# Reading a minibinder interface on prephenate dehydrogenase

The binder covers a helical surface of prephenate dehydrogenase from Colwelliaceae, where leucine, isoleucine and alanine side chains lie among acidic residues and glutamines. A minibinder of 94 residues, it meets this surface with its first and fourth helices. All structures and binding effects described here are computed predictions, not experimental results.

Target sequence: MADPVEQQLIDNISQLLKRSIVADSALQQLRAEDKAKFSQVFSNDSPFERKANTFQPYIEEIADDLLIWQQSKSKPLLIKLVKKIEQLFKVLTEFESHYTNKG

Starting binder: SEERLSPEERRNAQIARAVRRAIFALMQADKSEEAKKVVAEAKKLLKEGKFDEAYELVLKFLEKHRENPDLDFLYNLLKYSYQRAVEEYEEALQ

Modelled complex:
């Protein structure tokens, strides 16, 4: 049985992945209609190394960090991973509230 | 570097990257002989430039094992990455 921290991370990242799929689809549609104001998903102060105009690269960075953490169980890496997860939840929530009009 | 690739070459590079991530993660998550064989065959297909075939092979294995949350996560990530590669390719052709 996986440890509780690892299971919680997998659950959170799986939720982020599902929401990012929807968000990237919505973002693609908005840009095709010239309605998107997001030239990049995150500001320069983000905890992510990637800079991109879609959510997919950020999910991939989180997945890579999870894989490394699963092997090392490094506490500094865990803190960094949690910060990225929290930031992506925040940005997704802001995107969803302003652009998708999900009721 | 991908900015100088044709749309097809970019699509193939994106698929290869997604498959390489999935098989690396699969080797960590599942030590079974079946998983090892899938990883070895996927690596061979990637070397041969058979990117869609490598994708289908790995996706089919992960789909069979989605009751394992680690493999379910990899299934969804791989599928998503492939779908995005195809969609970006199709948009580049418009």
């Amino acid at each position: 049985m996986a440890d509780p921290v690892e299971q919680q991370l997998i659950d959170n990242i799986s939720q982020l992945l599902k929401r990012s799929i929807v968000a990237d689809s919505a973002l693609q549609q908005l840009r095709a209609e010239d309605k998107a104001k997001f030239s990049q998903v995150f500001s320069n102060d983000s905890p992510f190394e990637r800079k991109a105009n879609t959510f997919q690269p950020y999910i991939e960075e989180i997945a890579d960090d999870l894989l490394i953490w699963q092997q090392s169980k490094s506490k500094p890496l865990l803190i960094k991973l949690v910060k990225k997860i929290e930031q992506l939840f925040k940005v997704l929530t802001e995107f969803e509230s302003h652009y998708t009009n999900k009721g | 570097s991908e900015e100088r690739l044709s749309p097809e070459e970019r699509r193939n590079a994106q698929i290869a990257r997604a498959v390489r991530r999935a098989i690396f993660a699969l080797m960590q998550a599942d030590k079974s002989e079946e998983a090892k064989k899938v990883v070895a065959e996927a690596k061979k297909l990637l070397k041969e430039g058979k990117f869609d075939e490598a994708y289908e092979l790995v996706l089919k294995f992960l789909e069979k094992h989605r009751e394992n949350p680690d493999l379910d996560f990899l299934y969804n990530l791989l599928k998503y990455s492939y779908q995005r590669a195809v969609e970006e390719y199709e948009e580049a052709l418009q």

Mutations are always in the binder. Each variant is compared with the parent, meaning the best design so far.

## Helix 4 against the target's Ile13 and Leu17

Binder Phe73 rests against target Ile13, Leu17 and Ala63, and F73N replaces its ring with a small amide. Should F73N be adopted, the target is predicted to be held more weakly, so phenylalanine stays. The variant has no reliable pose, but a polar group is plausibly a poor partner for three nonpolar side chains.

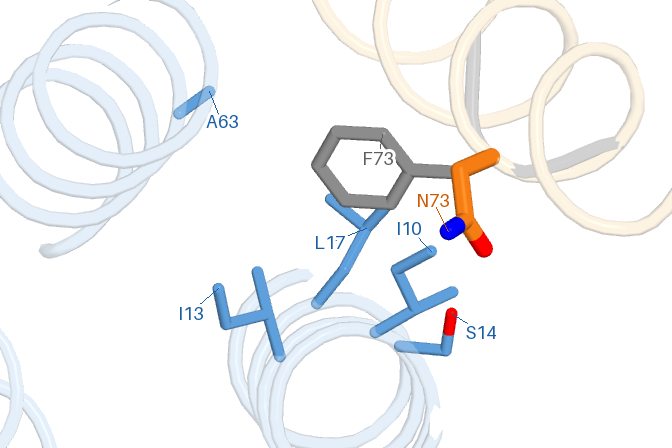
F73N laid onto the parent's pose, with the old side chain gray, the new one orange, and target Ile10, Ile13, Ser14, Leu17 and Ala63 blue. The close-ups each come from a single predicted structure, whose polar contacts are dashed; only those that persist from model to model count as bonds in the text.

F73L exchanges the same ring for a smaller, branched hydrocarbon. This seems to help predicted binding greatly, and the variant becomes the parent. Leu73 contacts target Ile13 alone, so added contact does not explain the gain. Leucine may simply fit between the helices more comfortably than a broad, rigid ring.

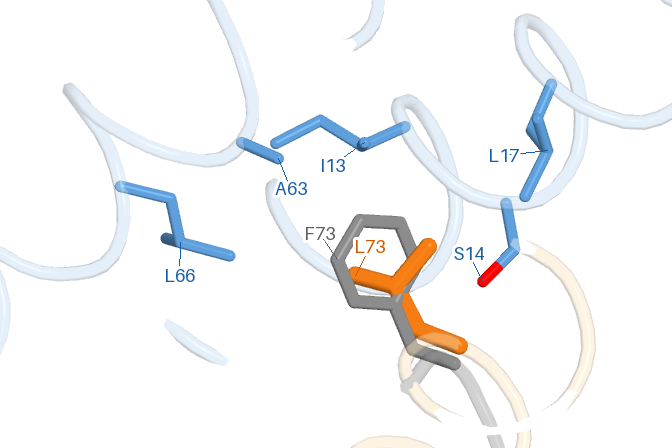
F73L with target Ile13, Ser14, Leu17, Ala63 and Leu66.

L73M turns that leucine, lying against target Ile13, into a longer, unbranched side chain. Relative to the parent, it is expected to be very detrimental to binding, and Leu73 is kept. The variant cannot be placed with confidence. Since methionine is also nonpolar, shape probably matters here as well as hydrophobicity.

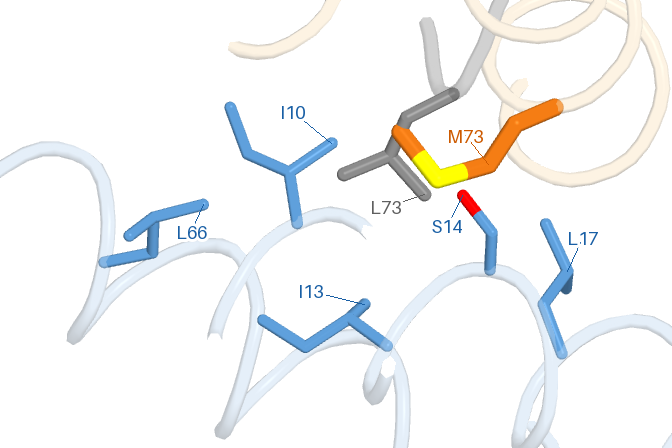
L73M with target Ile10, Ile13, Ser14, Leu17 and Leu66.

One turn along, binder Asn76 touches target Leu17, and N76D gives it a negative charge with little change in shape. With N76D adopted, the modelled hold on the target is far weaker, so asparagine remains. No dependable pose emerges. A likely cost is stripping water from a carboxylate beside a leucine, which offers nothing in return.

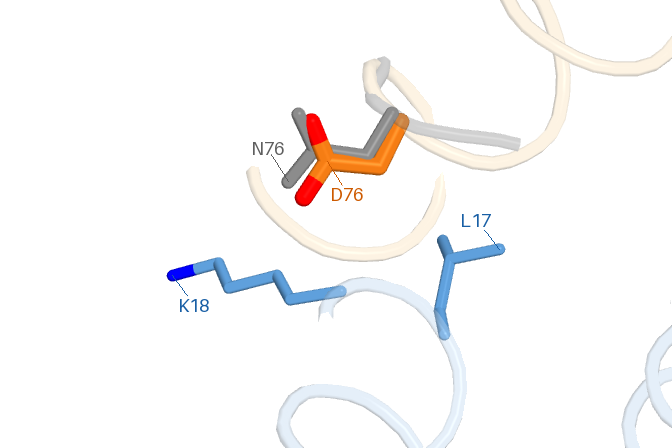
N76D with target Leu17 and Lys18.

## Around the target's Leu67 and Gln56

On helix 1, binder Phe24 lies against target Leu67, and F24K substitutes a flexible, positively charged side chain. The mutation appears to help computed binding and is carried forward. Lys24 still contacts Leu67, and binder Gln28 gains a hydrogen bond to target Gln71. Lysine's hydrocarbon stem may supply enough packing while its charge suits a generally acidic surface.

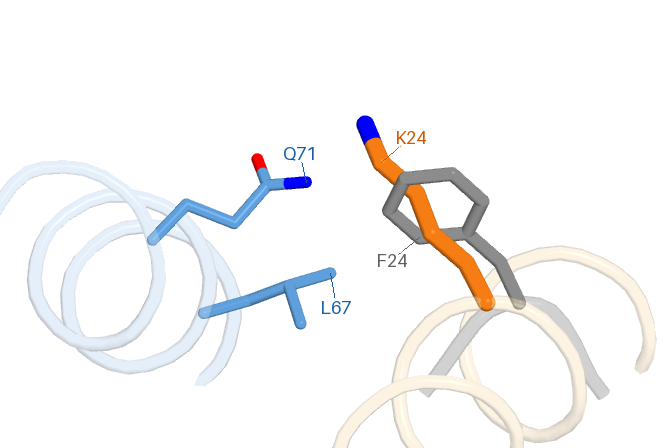
F24K with target Leu67 and Gln71.

Back on helix 4, R84E reverses the charge of binder Arg84, which leans on target Gln56. It is predicted to be strongly detrimental compared with the parent and is dropped. The binder takes a different pose, with Glu84 against target Gln15. An added acid may be unwelcome in the original arrangement, where this helix faces target Asp24 and Glu60.

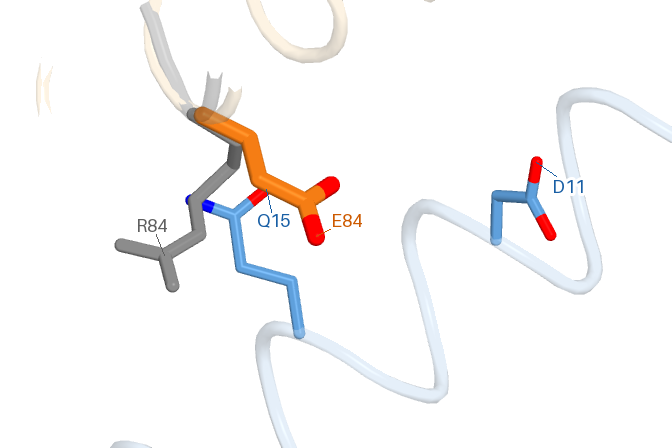
R84E with target Asp11 and Gln15, the parent laid onto the variant's pose.

Binder Leu74 has no consistent contact with the target, and L74F enlarges it to an aromatic ring. Should it be adopted, the target is expected to be held more tightly, so this variant becomes the parent. Phe74 reaches target Ala63, Leu66 and Leu67. Binder Gln28 and Asp70 both gain hydrogen bonds to target Gln70, although Gln28 loses its packing against Leu67. The ring probably covers a nonpolar patch that leucine is too short to reach.

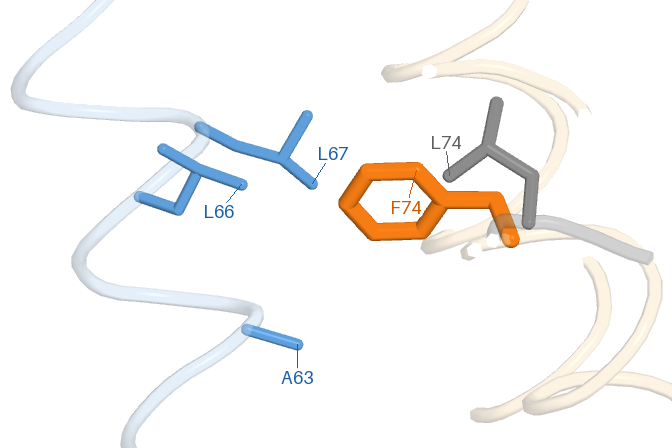
L74F with target Ala63, Leu66 and Leu67.

Binder Tyr80 packs against target Ile21 and Gln56 and hydrogen-bonds to target Asp24. Y80Q, which trades the ring for an amide, seems not to matter for predicted binding, and tyrosine stays. Gln80 retains the Ile21 contact, while binder Leu73 picks up target Ile10 and binder Ser81 hydrogen-bonds to Gln56. These gains may offset the losses.

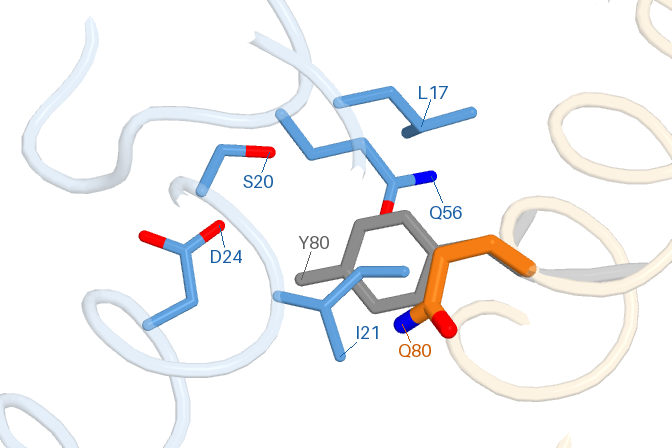
Y80Q with target Leu17, Ser20, Ile21, Asp24 and Gln56.

E88D shortens binder Glu88, which only grazes target Gln56. The computed effect on binding is neutral, leaving the parent unchanged. Asp88 makes no lasting contact, and with the charge preserved there is presumably little to gain or lose.

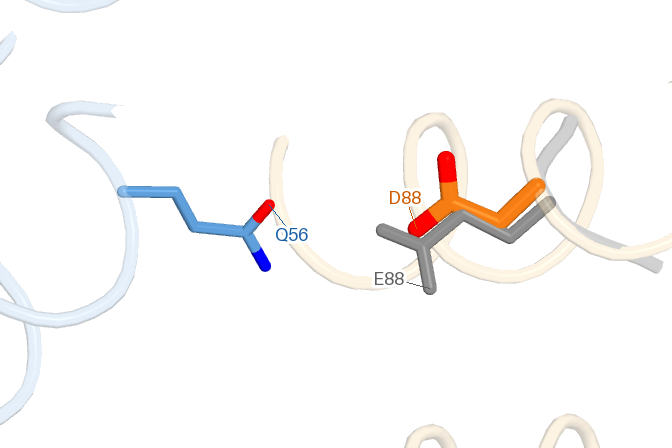
E88D with target Gln56.

## Polar contacts and their nonpolar neighbors

Binder Gln28 hydrogen-bonds to target Gln70 and the backbone of target Leu67, and rests against target Gln71. Q28M replaces its amide with a thioether. Were it adopted, the target is predicted to be held about as tightly, so glutamine stays. Met28 packs against all three residues, which suggests that nonpolar contact can stand in for the hydrogen bonds.

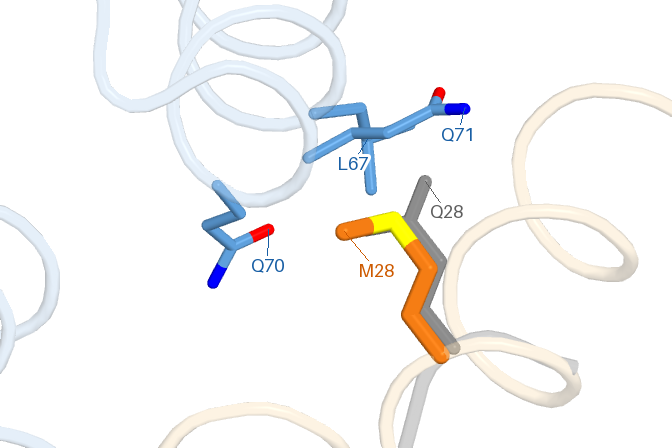
Q28M with target Leu67, Gln70 and Gln71.

Y80L returns to the tyrosine that meets target Ile21, Asp24 and Gln56, this time with an aliphatic replacement. It appears to make no difference to modelled binding and is not kept. Leu80 preserves the packing on Ile21 and Gln56, but the Asp24 hydrogen bond goes, as does one between binder Glu91 and target Gln28. Such bonds may be worth little when water can replace them.

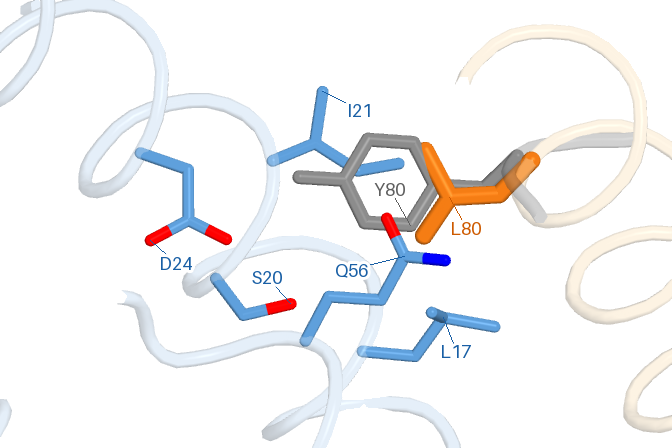
Y80L with target Leu17, Ser20, Ile21, Asp24 and Gln56.

Binder Ala25 just brushes target Leu67, and A25I adds branched bulk there. Relative to the parent, this is expected to be neutral for binding, and alanine remains. Ile25 packs against Leu67, but binder Gln28 loses its hydrogen bond to that residue's backbone, so the effects may cancel.

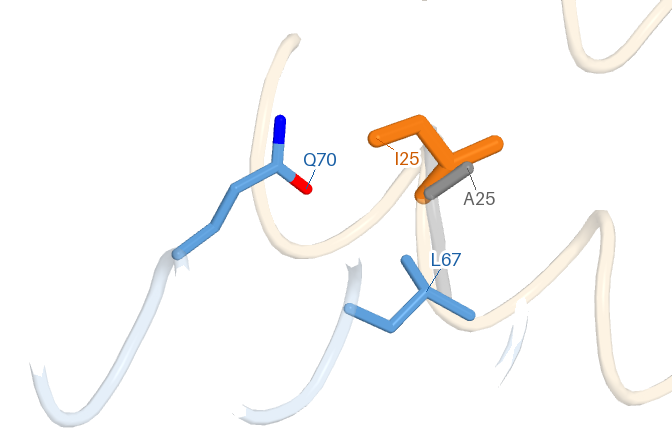
A25I with target Leu67 and Gln70.

R84A cuts the arginine beside target Gln56 down to a methyl group. With this mutation, the predicted hold on the target is about equal, and the parent stands. Ala84 still touches Gln56. Binder Asn76 gains contact with target Leu17, and binder Tyr80 packs against target Ser20 and hydrogen-bonds to its backbone, while binder Glu91 loses its bond to target Gln28. The R84E result therefore probably reflects the added acid more than the missing arginine.

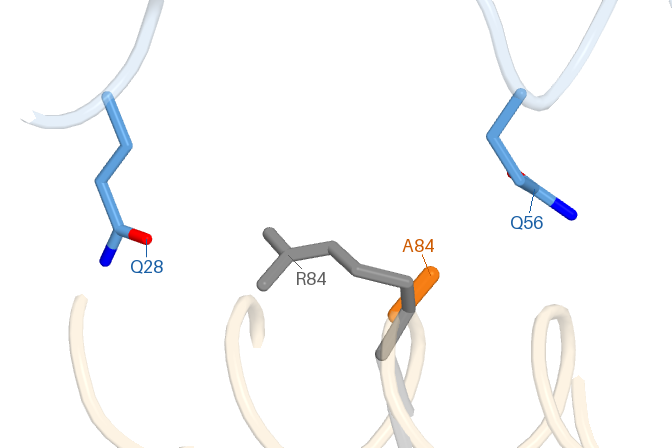
R84A with target Gln28 and Gln56.

## Along the target helix from Glu60 to Gln71

Binder Arg21 lies against target Glu60 and Asp64, forming a salt bridge with the latter. R21K offers the same charge on a smaller group. It seems immaterial to computed binding, so arginine is retained. Lys21 keeps the salt bridge, which may be what counts. The packing at this position is lost, along with binder Lys24's contact with target Leu67 and binder Ser81's hydrogen bond to Glu60.

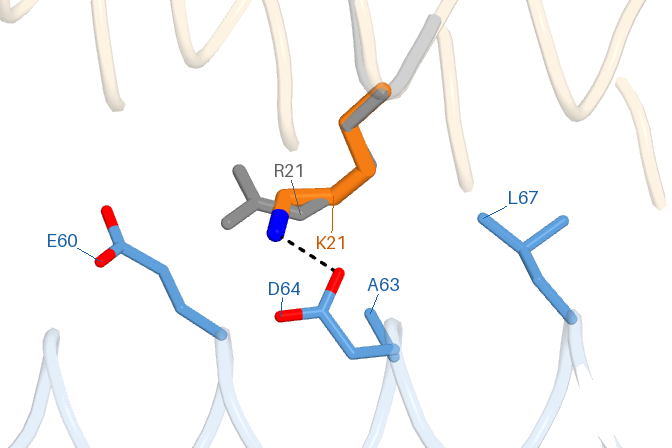
R21K with target Glu60, Ala63, Asp64 and Leu67.

S81Q lengthens binder Ser81, the hydrogen-bond partner of target Glu60. It is predicted to be neutral for binding and is not carried forward. Gln81 packs against Glu60 instead, another sign that this particular hydrogen bond is dispensable.

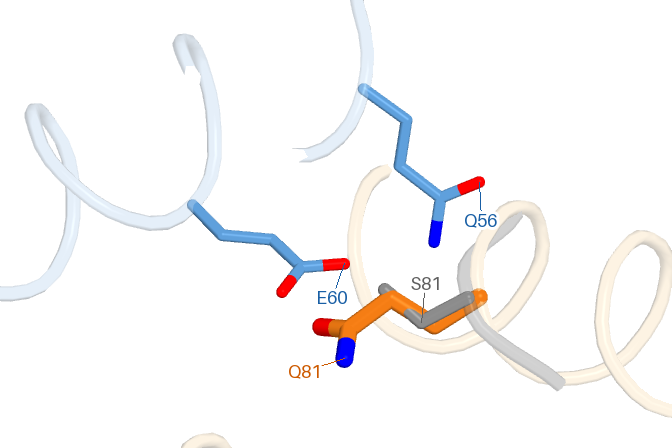
S81Q with target Gln56 and Glu60.

Q28L puts a branched hydrocarbon in place of the binder glutamine that engages target Leu67, Gln70 and Gln71. Should it be adopted, the target is expected to be held about equally tightly, and the parent is again unchanged. Leu28 contacts Leu67 and Gln71, while binder Lys24 loses touch with Leu67. As with methionine, packing apparently compensates for the missing hydrogen bonds.

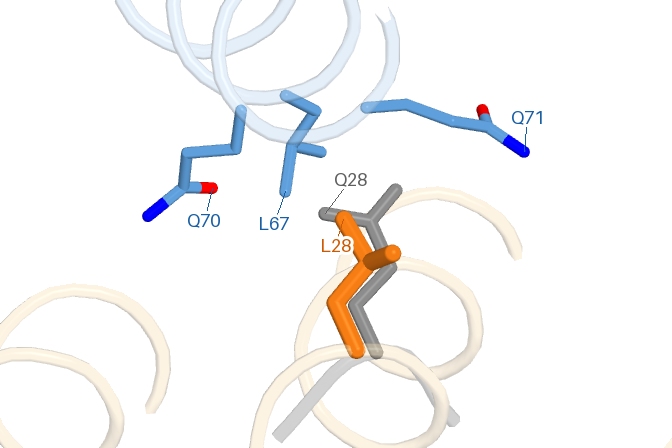
Q28L with target Leu67, Gln70 and Gln71.

F74M swaps the ring covering target Ala63, Leu66 and Leu67 for a flexible chain. This does not seem to alter modelled binding, so Phe74 stays. Met74 reaches only Leu67, but binder Ala25 now packs against that residue too, perhaps making up some of the difference.

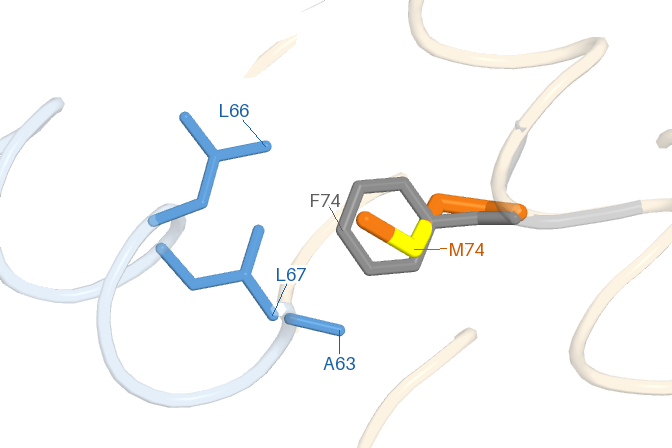
F74M with target Ala63, Leu66 and Leu67.

## The interface as a whole

The best design carries F24K+F73L+L74F. It is predicted to bind far better than the starting binder, and its interface is modelled with confidence.

Final binder: SEERLSPEERRNAQIARAVRRAIKALMQADKSEEAKKVVAEAKKLLKEGKFDEAYELVLKFLEKHRENPDLDLFYNLLKYSYQRAVEEYEEALQ

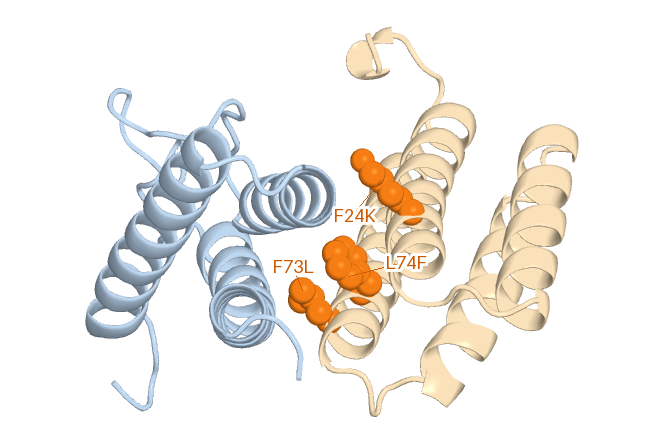
The final complex, with the target pale blue, the binder pale orange, and the side chains changed by F24K+F73L+L74F as orange spheres.

The predictions favor a nonpolar core on binder helix 4, with Leu73 against target Ile13 and Ser14, Phe74 over target Ala63, Leu66 and Leu67, and Leu77 on target Leu17. Position 73 is selective, preferring leucine to phenylalanine, methionine or asparagine. Position 74 seems to need reach, which either phenylalanine or methionine provides.

On binder helix 1, lysine is favored over phenylalanine at 24, and either arginine or lysine at 21 pairs with target Asp64. Binder positions 25, 28, 80, 81 and 88 tolerate the replacements tried, even where hydrogen bonds are lost. The predictions argue against a small polar residue or methionine at 73, and against new negative charge at 76 or 84, where the binder faces a surface that is partly nonpolar and already acidic.